# Reading a nanobody interface, one mutation at a time

The target is orotate phosphoribosyltransferase from Flavobacteriia, possibly a single domain of it: MNLESRTVQTQKTPQQLFEFLTQVENYKQLMPDDTKFETHDDDKFLFGLKGMPEIKLGLQESVPFTNVTLGSTSDKLAFTLSCDIEQVANGSQAQLIFNGDFNAMMTMMIKSPIKKFLEQLASGLEKL

The starting binder is a nanobody: EVQLVESGGGLVQAGGSLRLSCAASGFTFRSYLIGWYRQAPGKQRVVVASIIGTGRTYYPDSVKGRFTISRDNAKNTVYLQMNSLKPEDTAVYYCAKLNPFSPGDYEHWGQGTQVTVSS

Predicted structure:
């Protein structure tokens, strides 16, 4: 399963946006209203979407100023939430990507909630 | 402790109906995907219906239109209404608690209920 947000613009430079997204506490302000959110260590967090179990993510290998990658904290299922960052005249262009190996049934069940979540995150980035 | 207890299985003639129940406890029922699975003798356990906390459902083609999953979050119970039963539906039916984001080390399963469909 590979889901993408719309592309958004922010006034933050690529360096500023990269630094913002590599500090996991900053994801709290991007979350939908009434979202459970907790950080663990300096590089991990969990959040709860309505009607779904908690999602746990940790900061993974990223490419300075061009990509931030968060990955699942489990060895058993690899999924990622990443942000591609490009420089534009008045800041940055960003796109969020959710990628993971989910079976057909799980994909059908989670696709719509995850797409809605990506769009909410993208809207949050636009307001920075 | 997580518990899932299936009931409602039995012997039924082809073309008949059964309603299975799954009583759940020990977890935040509304937040989890619940699935009905079946296992015929000598075969792998396969999904026949699933439902998420907000009510979205899934059915494989083999049972679509014949089986209906539902949940009652106030009673922590999931149901499987099985209509137009065929001998090929004979299996042990299991209820399962599933988490798509924490890989399957601790999917929780009930003990199962036998469904036998005679010709």
């Amino acid at each position: 399963m590979n889901l993408e947000s719309r592309t958004v613009q922010t006034q933050k430079t690529p360096q500023q946006l990269f630094e913002f997204l590599t500090q996991v506490e900053n994801y709290k302000q991007l979350m939908p209203d009434d979202t459970k959110f907790e950080t663990h260590d300096d590089d991990k967090f969990l959040f709860g979407l309505k009607g779904m179990p908690e999602i746990k993510l940790g900061l993974q290998e990223s490419v300075p100023f061009t990509n931030v990658t968060l990955g699942s904290t489990s060895d058993k299922l690899a999924f990622t939430l990443s942000c591609d960052i490009e420089q534009v005249a008045n800041g940055s262009q960003a796109q969020l990507i959710f990628n993971g190996d989910f079976n057909a049934m799980m994909t059908m069940m989670i696709k719509s909630p995850i797409k809605k979540f990506l769009e909410q995150l993208a809207s949050g980035l636009e307001k920075l | 402790e997580v518990q899932l207890v299936e009931s409602g299985g039995g012997l039924v003639q082809a073309g008949g109906s059964l309603r299975l129940s799954c009583a759940a406890s020990g977890f935040t029922f509304r937040s989890y995907l619940i699935g009905w699975y079946r296992q015929a003798p000598g075969k792998q356990r396969v999904v026949v219906a699933s439902i998420i906390g907000t009510g979205r459902t899934y059915y494989p083609d083999s049972v679509k239109g014949r089986f209906t999953i539902s949940r009652d979050n106030a009673k922590n119970t999931v149901y499987l209404q099985m209509n137009s039963l065929k001998p090929e539906d004979t299996a042990v039916y299991y209820c399962a608690k599933l988490n798509p984001f924490s890989p399957g080390d601790y999917e929780h399963w009930g003990q199962g209920t036998q469904v036998t469909v005679s010709s």

Numbering is sequential along each chain and follows no antibody scheme. The site on the target is largely hydrophobic. A helix presents M105, M106, M108, M109 and I110, a loop runs from K50 to E54, and I55, F79, F102 and I114 help form a nonpolar pocket. The nanobody meets this surface with its three binding loops, CDR1 to CDR3, and a little framework.

Each step makes one mutation in the running best. Every gain, loss and tie, like every structure, is a computational estimate and not a measurement.

## The pocket and the neighbouring loop

Binder F101, in CDR3, sits among target M52, I55, F79, F102, I110 and I114. How would F101→Y change the interaction? It is predicted to weaken it greatly, and the variant cannot be placed reliably on the target. Tyrosine adds only a hydroxyl, but burying a polar group without a hydrogen-bond partner is costly, and the pocket may also lack room.

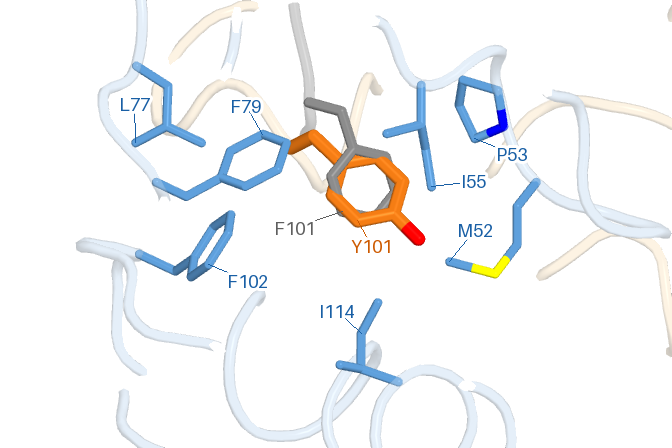
F101→Y among target M52, I55, F79, F102 and I114, with the old side chain gray, the new one orange and target residues blue. These views use one predicted model apiece and draw its polar contacts as dashes; the text goes by what most predictions agree on, which may be fewer bonds.

Binder G53, in CDR2, just grazes target G51. Is G53→K likely to harm binding? Yes, severe harm is predicted, and no trustworthy bound arrangement emerges. Glycine lets two backbones approach closely, so a long lysine probably gets in the way.

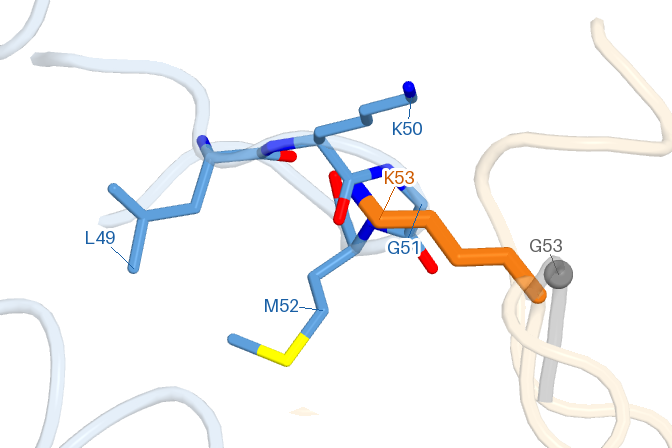
G53→K laid onto the earlier design's pose, beside target L49, K50, G51 and M52.

## The methionine-rich helix

Binder L33, in CDR1, rests against target M109. Is the L33→I variant an improvement or a regression? It is an improvement in predicted binding, and I33 is carried forward. Isoleucine touches the same methionine, so the contacts do not explain the gain. Branching nearer the backbone may fit the space better or steady the loop.

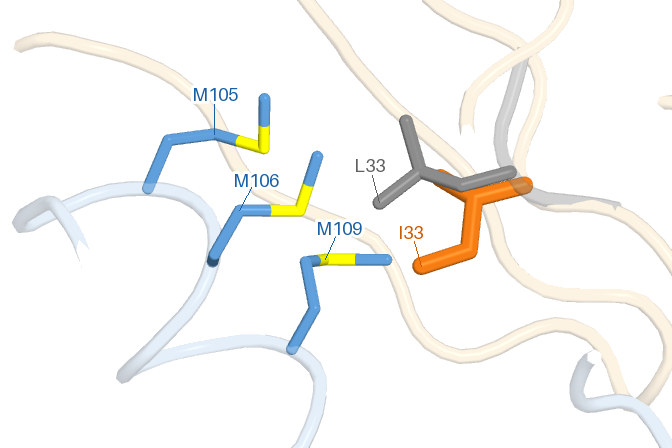
L33→I beside target M105, M106 and M109.

Binder Y58, in CDR2, lies against target M105 and M108. Does the Y58→V variant bind more tightly than the running best? No, it is modelled to bind less tightly. Valine keeps both partners and adds target M109, while binder P60 meets target M105. More partners need not mean better packing: a broad aromatic face probably suits these methionines better than a small branched group.

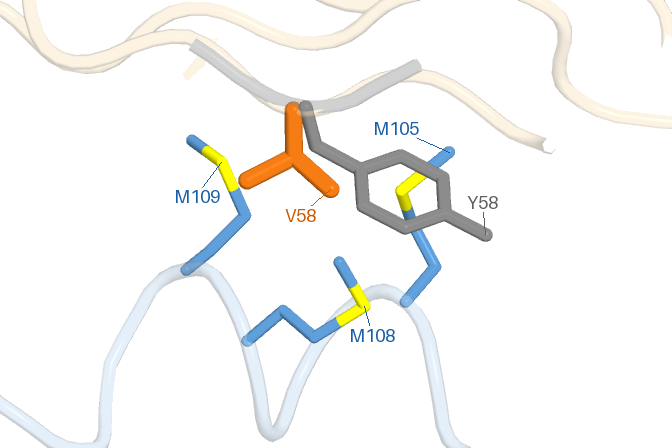
Y58→V beside target M105, M108 and M109.

## Along CDR3

Binder N99 leans on target P53. How would N99→R change the interaction? It is expected to weaken it sharply, leaving the binding geometry uncertain. Arginine brings both length and charge, and a close fit against proline may accommodate neither.

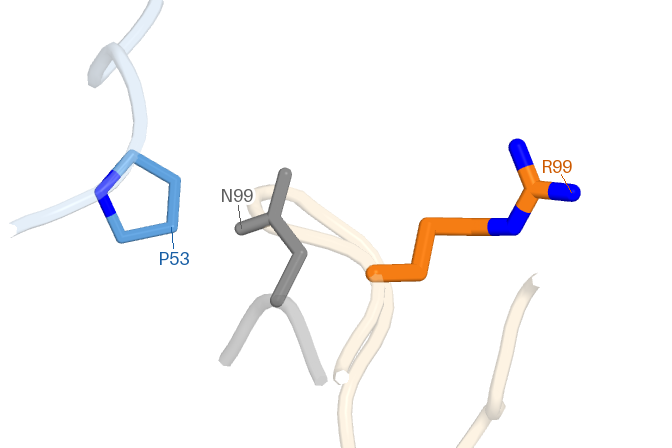
N99→R laid onto the earlier design's pose, next to target P53.

Binder E107 has no lasting contact with the target. Is E107→D likely to be harmful? Yes, predicted binding falls. Aspartate finds no steady partner either, and over in CDR2, binder T54 loses touch with target K50. The shorter side chain may alter how the loops sit, though no direct contact explains the result.

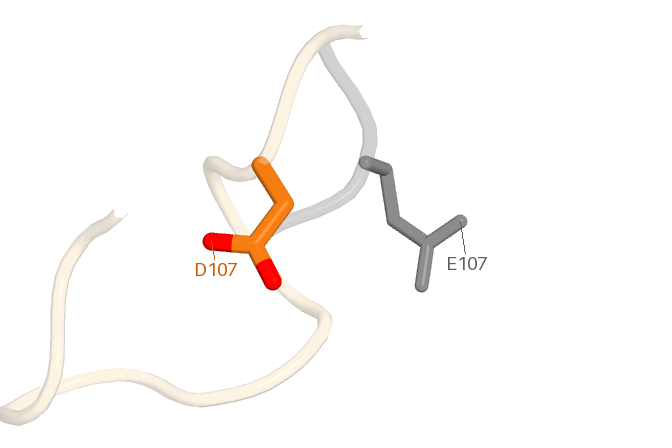
E107→D with the old binder laid onto the new pose and no target residue close enough to draw.

## Facing the target's K50 to P53 stretch

Binder S31, in CDR1, brushes target G51, M52 and P53. Is the S31→I variant an improvement or a regression? Neither; its computed binding is on par with the running best, which keeps serine. Isoleucine skims the same residues, so its added hydrocarbon probably buries little surface.

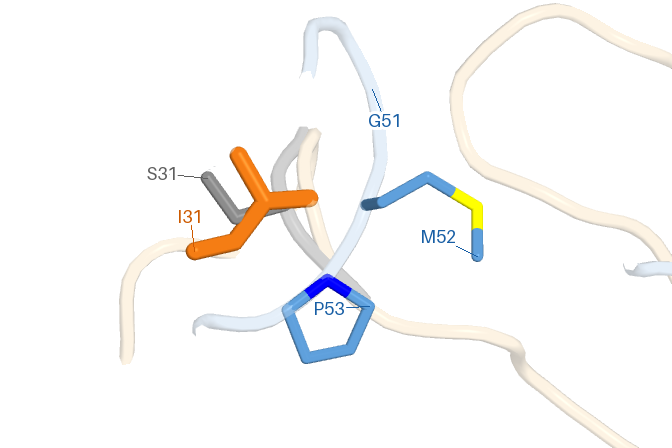
S31→I near target G51, M52 and P53.

Binder T54 rests on target K50. Does the T54→Y variant bind more tightly? No, less tightly, by prediction. Tyrosine still meets that lysine. Binder I33 gains target M106, and binder I52 gains target P53 as binder Y32 loses it. The bulky ring may nudge the nanobody into a less favorable seat.

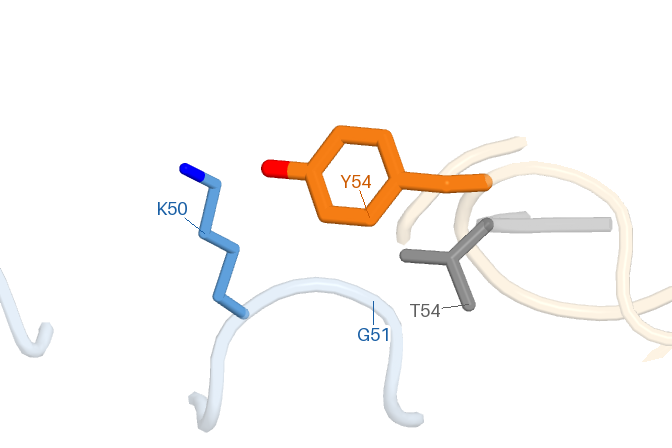
T54→Y beside target K50 and G51.

## CDR2 against the helix

Binder S50 lightly touches target M105 and M109. How would S50→E change the interaction? It is predicted to weaken it greatly, with no dependable model of the complex. Glutamate would probably bury a charge against methionines, which cannot make up for the water it must shed.

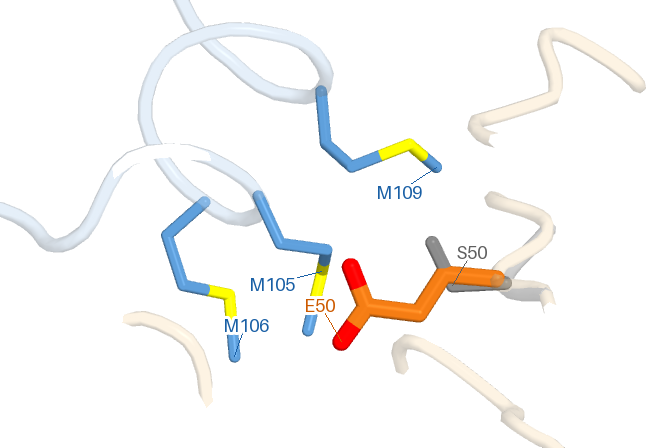
S50→E laid onto the earlier design's pose, near target M105, M106 and M109.

Binder I52 presses against target M109. Is I52→F likely to harm binding? Yes, the expected loss is large, and the variant has no convincing placement. Phenylalanine is hydrophobic too, so the likely trouble is shape, with a rigid ring too large for the space isoleucine fills.

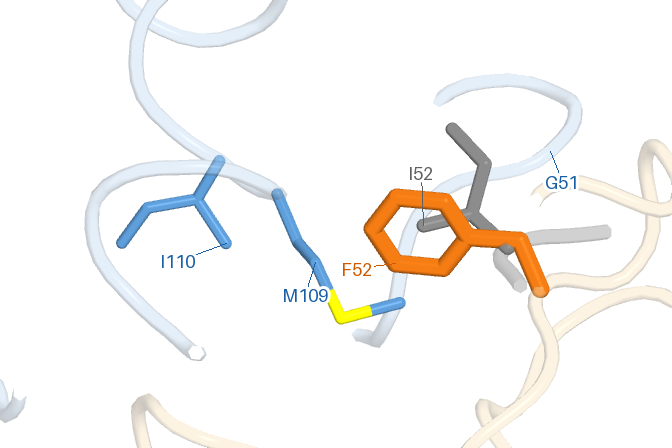
I52→F near target G51, M109 and I110.

## At the rim and behind the interface

Binder S102, in CDR3, has no steady partner on the target. Is the S102→E variant an improvement or a regression? It is a large predicted improvement, and E102 joins I33 in the running best. The glutamate only just reaches target K56, but opposite charges attract without tight packing, which plausibly accounts for the gain.

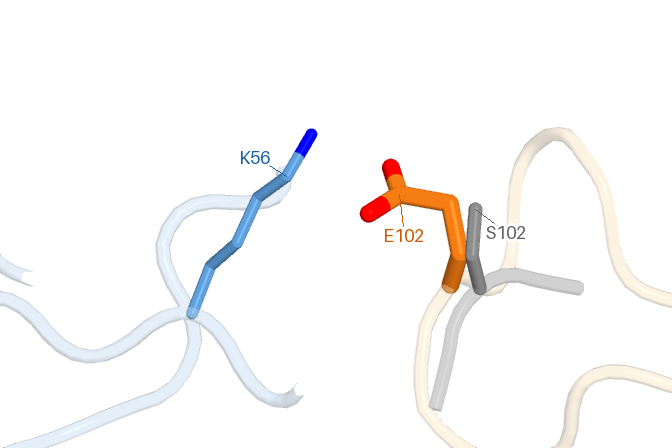
S102→E near target K56.

Binder I34, in CDR1, also makes no sustained target contact. Does the I34→M variant bind more tightly than the running best? Yes, it is modelled to bind more tightly, and M34 is kept. Methionine stays off the target too, and binder R56 stops packing against target M109, so the contacts offer no clear explanation. This position usually points into a nanobody's core, where repacking could adjust the loops.

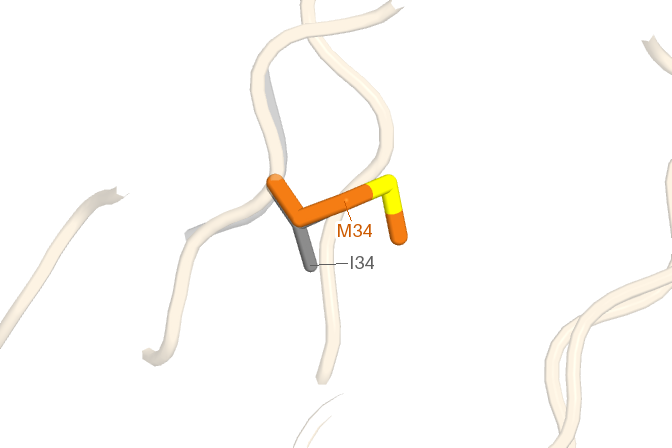
I34→M, with no target residue close enough to draw.

In the model of this running best, binder E102 forms a salt bridge with target K56. How would E102→W change the interaction? It is predicted to weaken it. Tryptophan lies against the lysine but cannot pair with its charge. Among other shifts, binder R56 loses a hydrogen bond to the backbone of target M108. Since glutamate outperforms both serine and tryptophan, charge seems to matter more than size here.

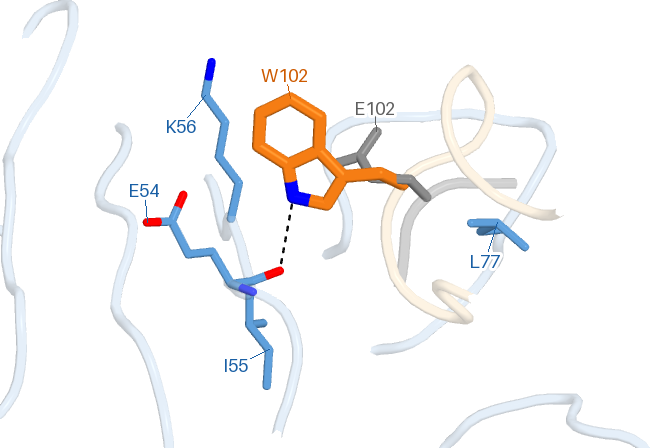
E102→W near target E54, I55, K56 and L77.

## Around target G51, P53 and M106

Binder G53 now shares a backbone-to-backbone hydrogen bond with target G51. Is G53→S likely to be harmful? Yes, predicted binding drops steeply. Serine merely grazes that glycine, the hydrogen bond is gone, and binder T54 parts from target K50. With small serine and long lysine both faring badly, the position probably needs the close approach or backbone angles that glycine allows.

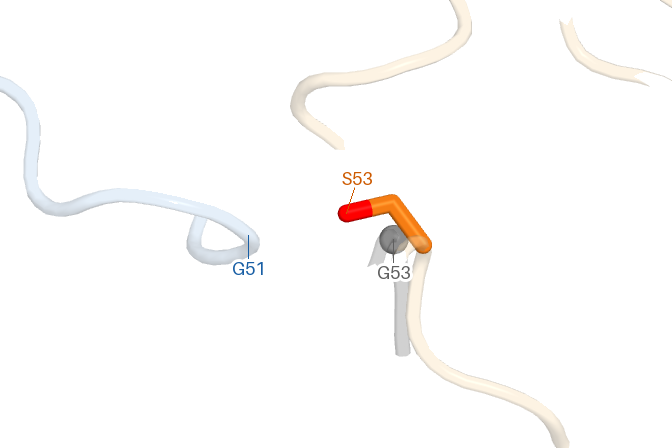
G53→S beside target G51.

Binder N99 still sits against target P53. Is the N99→D variant an improvement or a regression? It is a regression in computed binding. Aspartate keeps the proline contact, while packing shifts around binder I33, P100 and F101. Its shape is nearly that of asparagine, so charge is the likely cost. Arginine, both charged and bulky, brings the larger predicted loss.

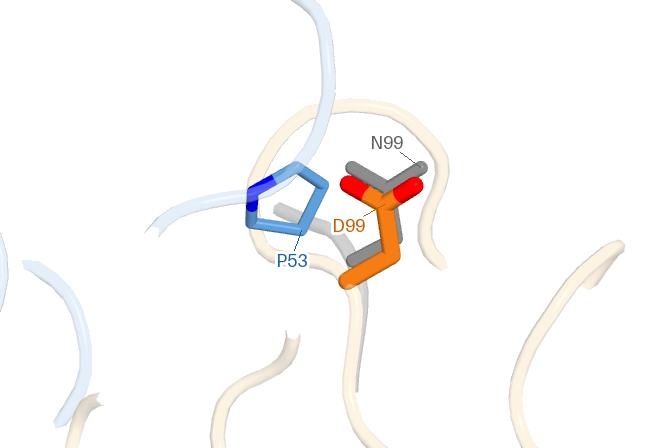
N99→D beside target P53.

Binder Y32, in CDR1, also lies against target P53. Does the Y32→V variant bind more tightly? No, it is expected to bind far less tightly. Valine hardly reaches the proline, although binder I33 now touches it, and binder P103 loses target A78. Aromatic rings stack well on proline, and valine probably cannot replace that surface.

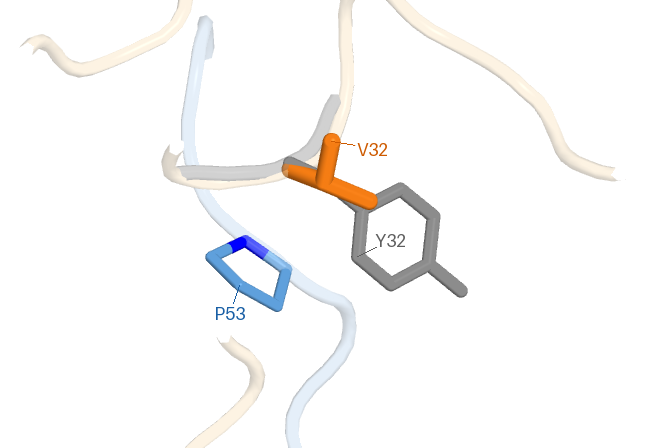
Y32→V beside target P53.

Binder L98, in CDR3, nestles against target M106. How would L98→V change the interaction? It is predicted to weaken it greatly. Valine still touches that methionine, but binder I33 moves from target M106 to M109, and binder P103 from target A78 to L77. The shorter side chain may leave a gap that its neighbours fill poorly.

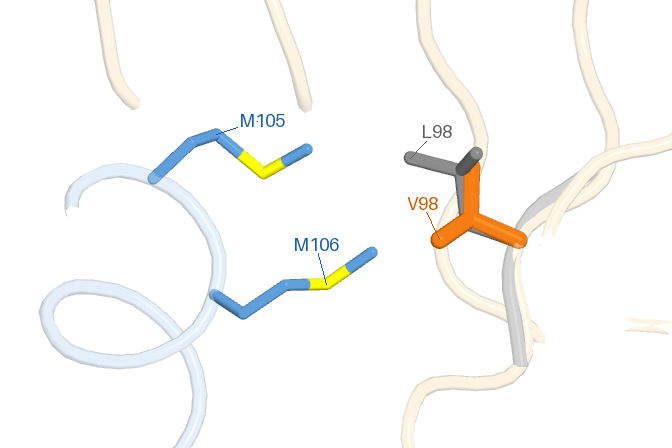
L98→V beside target M105 and M106.

## The interface as a whole

The best design in the series carries L33→I, I34→M and S102→E, and ranks far above the start in predicted binding: EVQLVESGGGLVQAGGSLRLSCAASGFTFRSYIMGWYRQAPGKQRVVVASIIGTGRTYYPDSVKGRFTISRDNAKNTVYLQMNSLKPEDTAVYYCAKLNPFEPGDYEHWGQGTQVTVSS

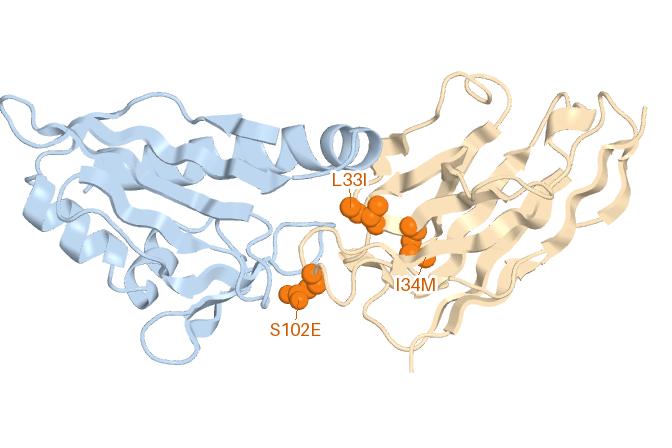
The final complex, with the target pale blue, the binder pale orange, and the side chains from L33→I, I34→M and S102→E as orange spheres.

The predictions favor a closely fitted hydrophobic centre. In the confidently modelled final complex, binder F101 fills the pocket lined by target M52, P53, I55, F79, F102, I110 and I114. Aromatic rings are preferred at binder Y32, against target P53, and at binder Y58, across the helix methionines. Binder I33, I52 and L98 supply aliphatic side chains whose shapes appear to suit target M106 and M109.

Around that centre, the predictions favor glycine at binder position 53 for the backbone hydrogen bond to target G51, neutral asparagine at 99, and a negative charge at 102 to pair with target K56. Methionine at binder position 34 seems to help indirectly, and glutamate is preferred to aspartate at 107, though neither position holds a steady target contact. Binder position 31 accepts serine or isoleucine.

In the binder, the predictions argue against a hydroxyl on the ring at 101, charge at 50 or 99, added bulk at 52, 53 or 54, and trimming 32, 58 or 98 to valine. This target appears to want snug nonpolar packing in the middle and a complementary charge at the rim.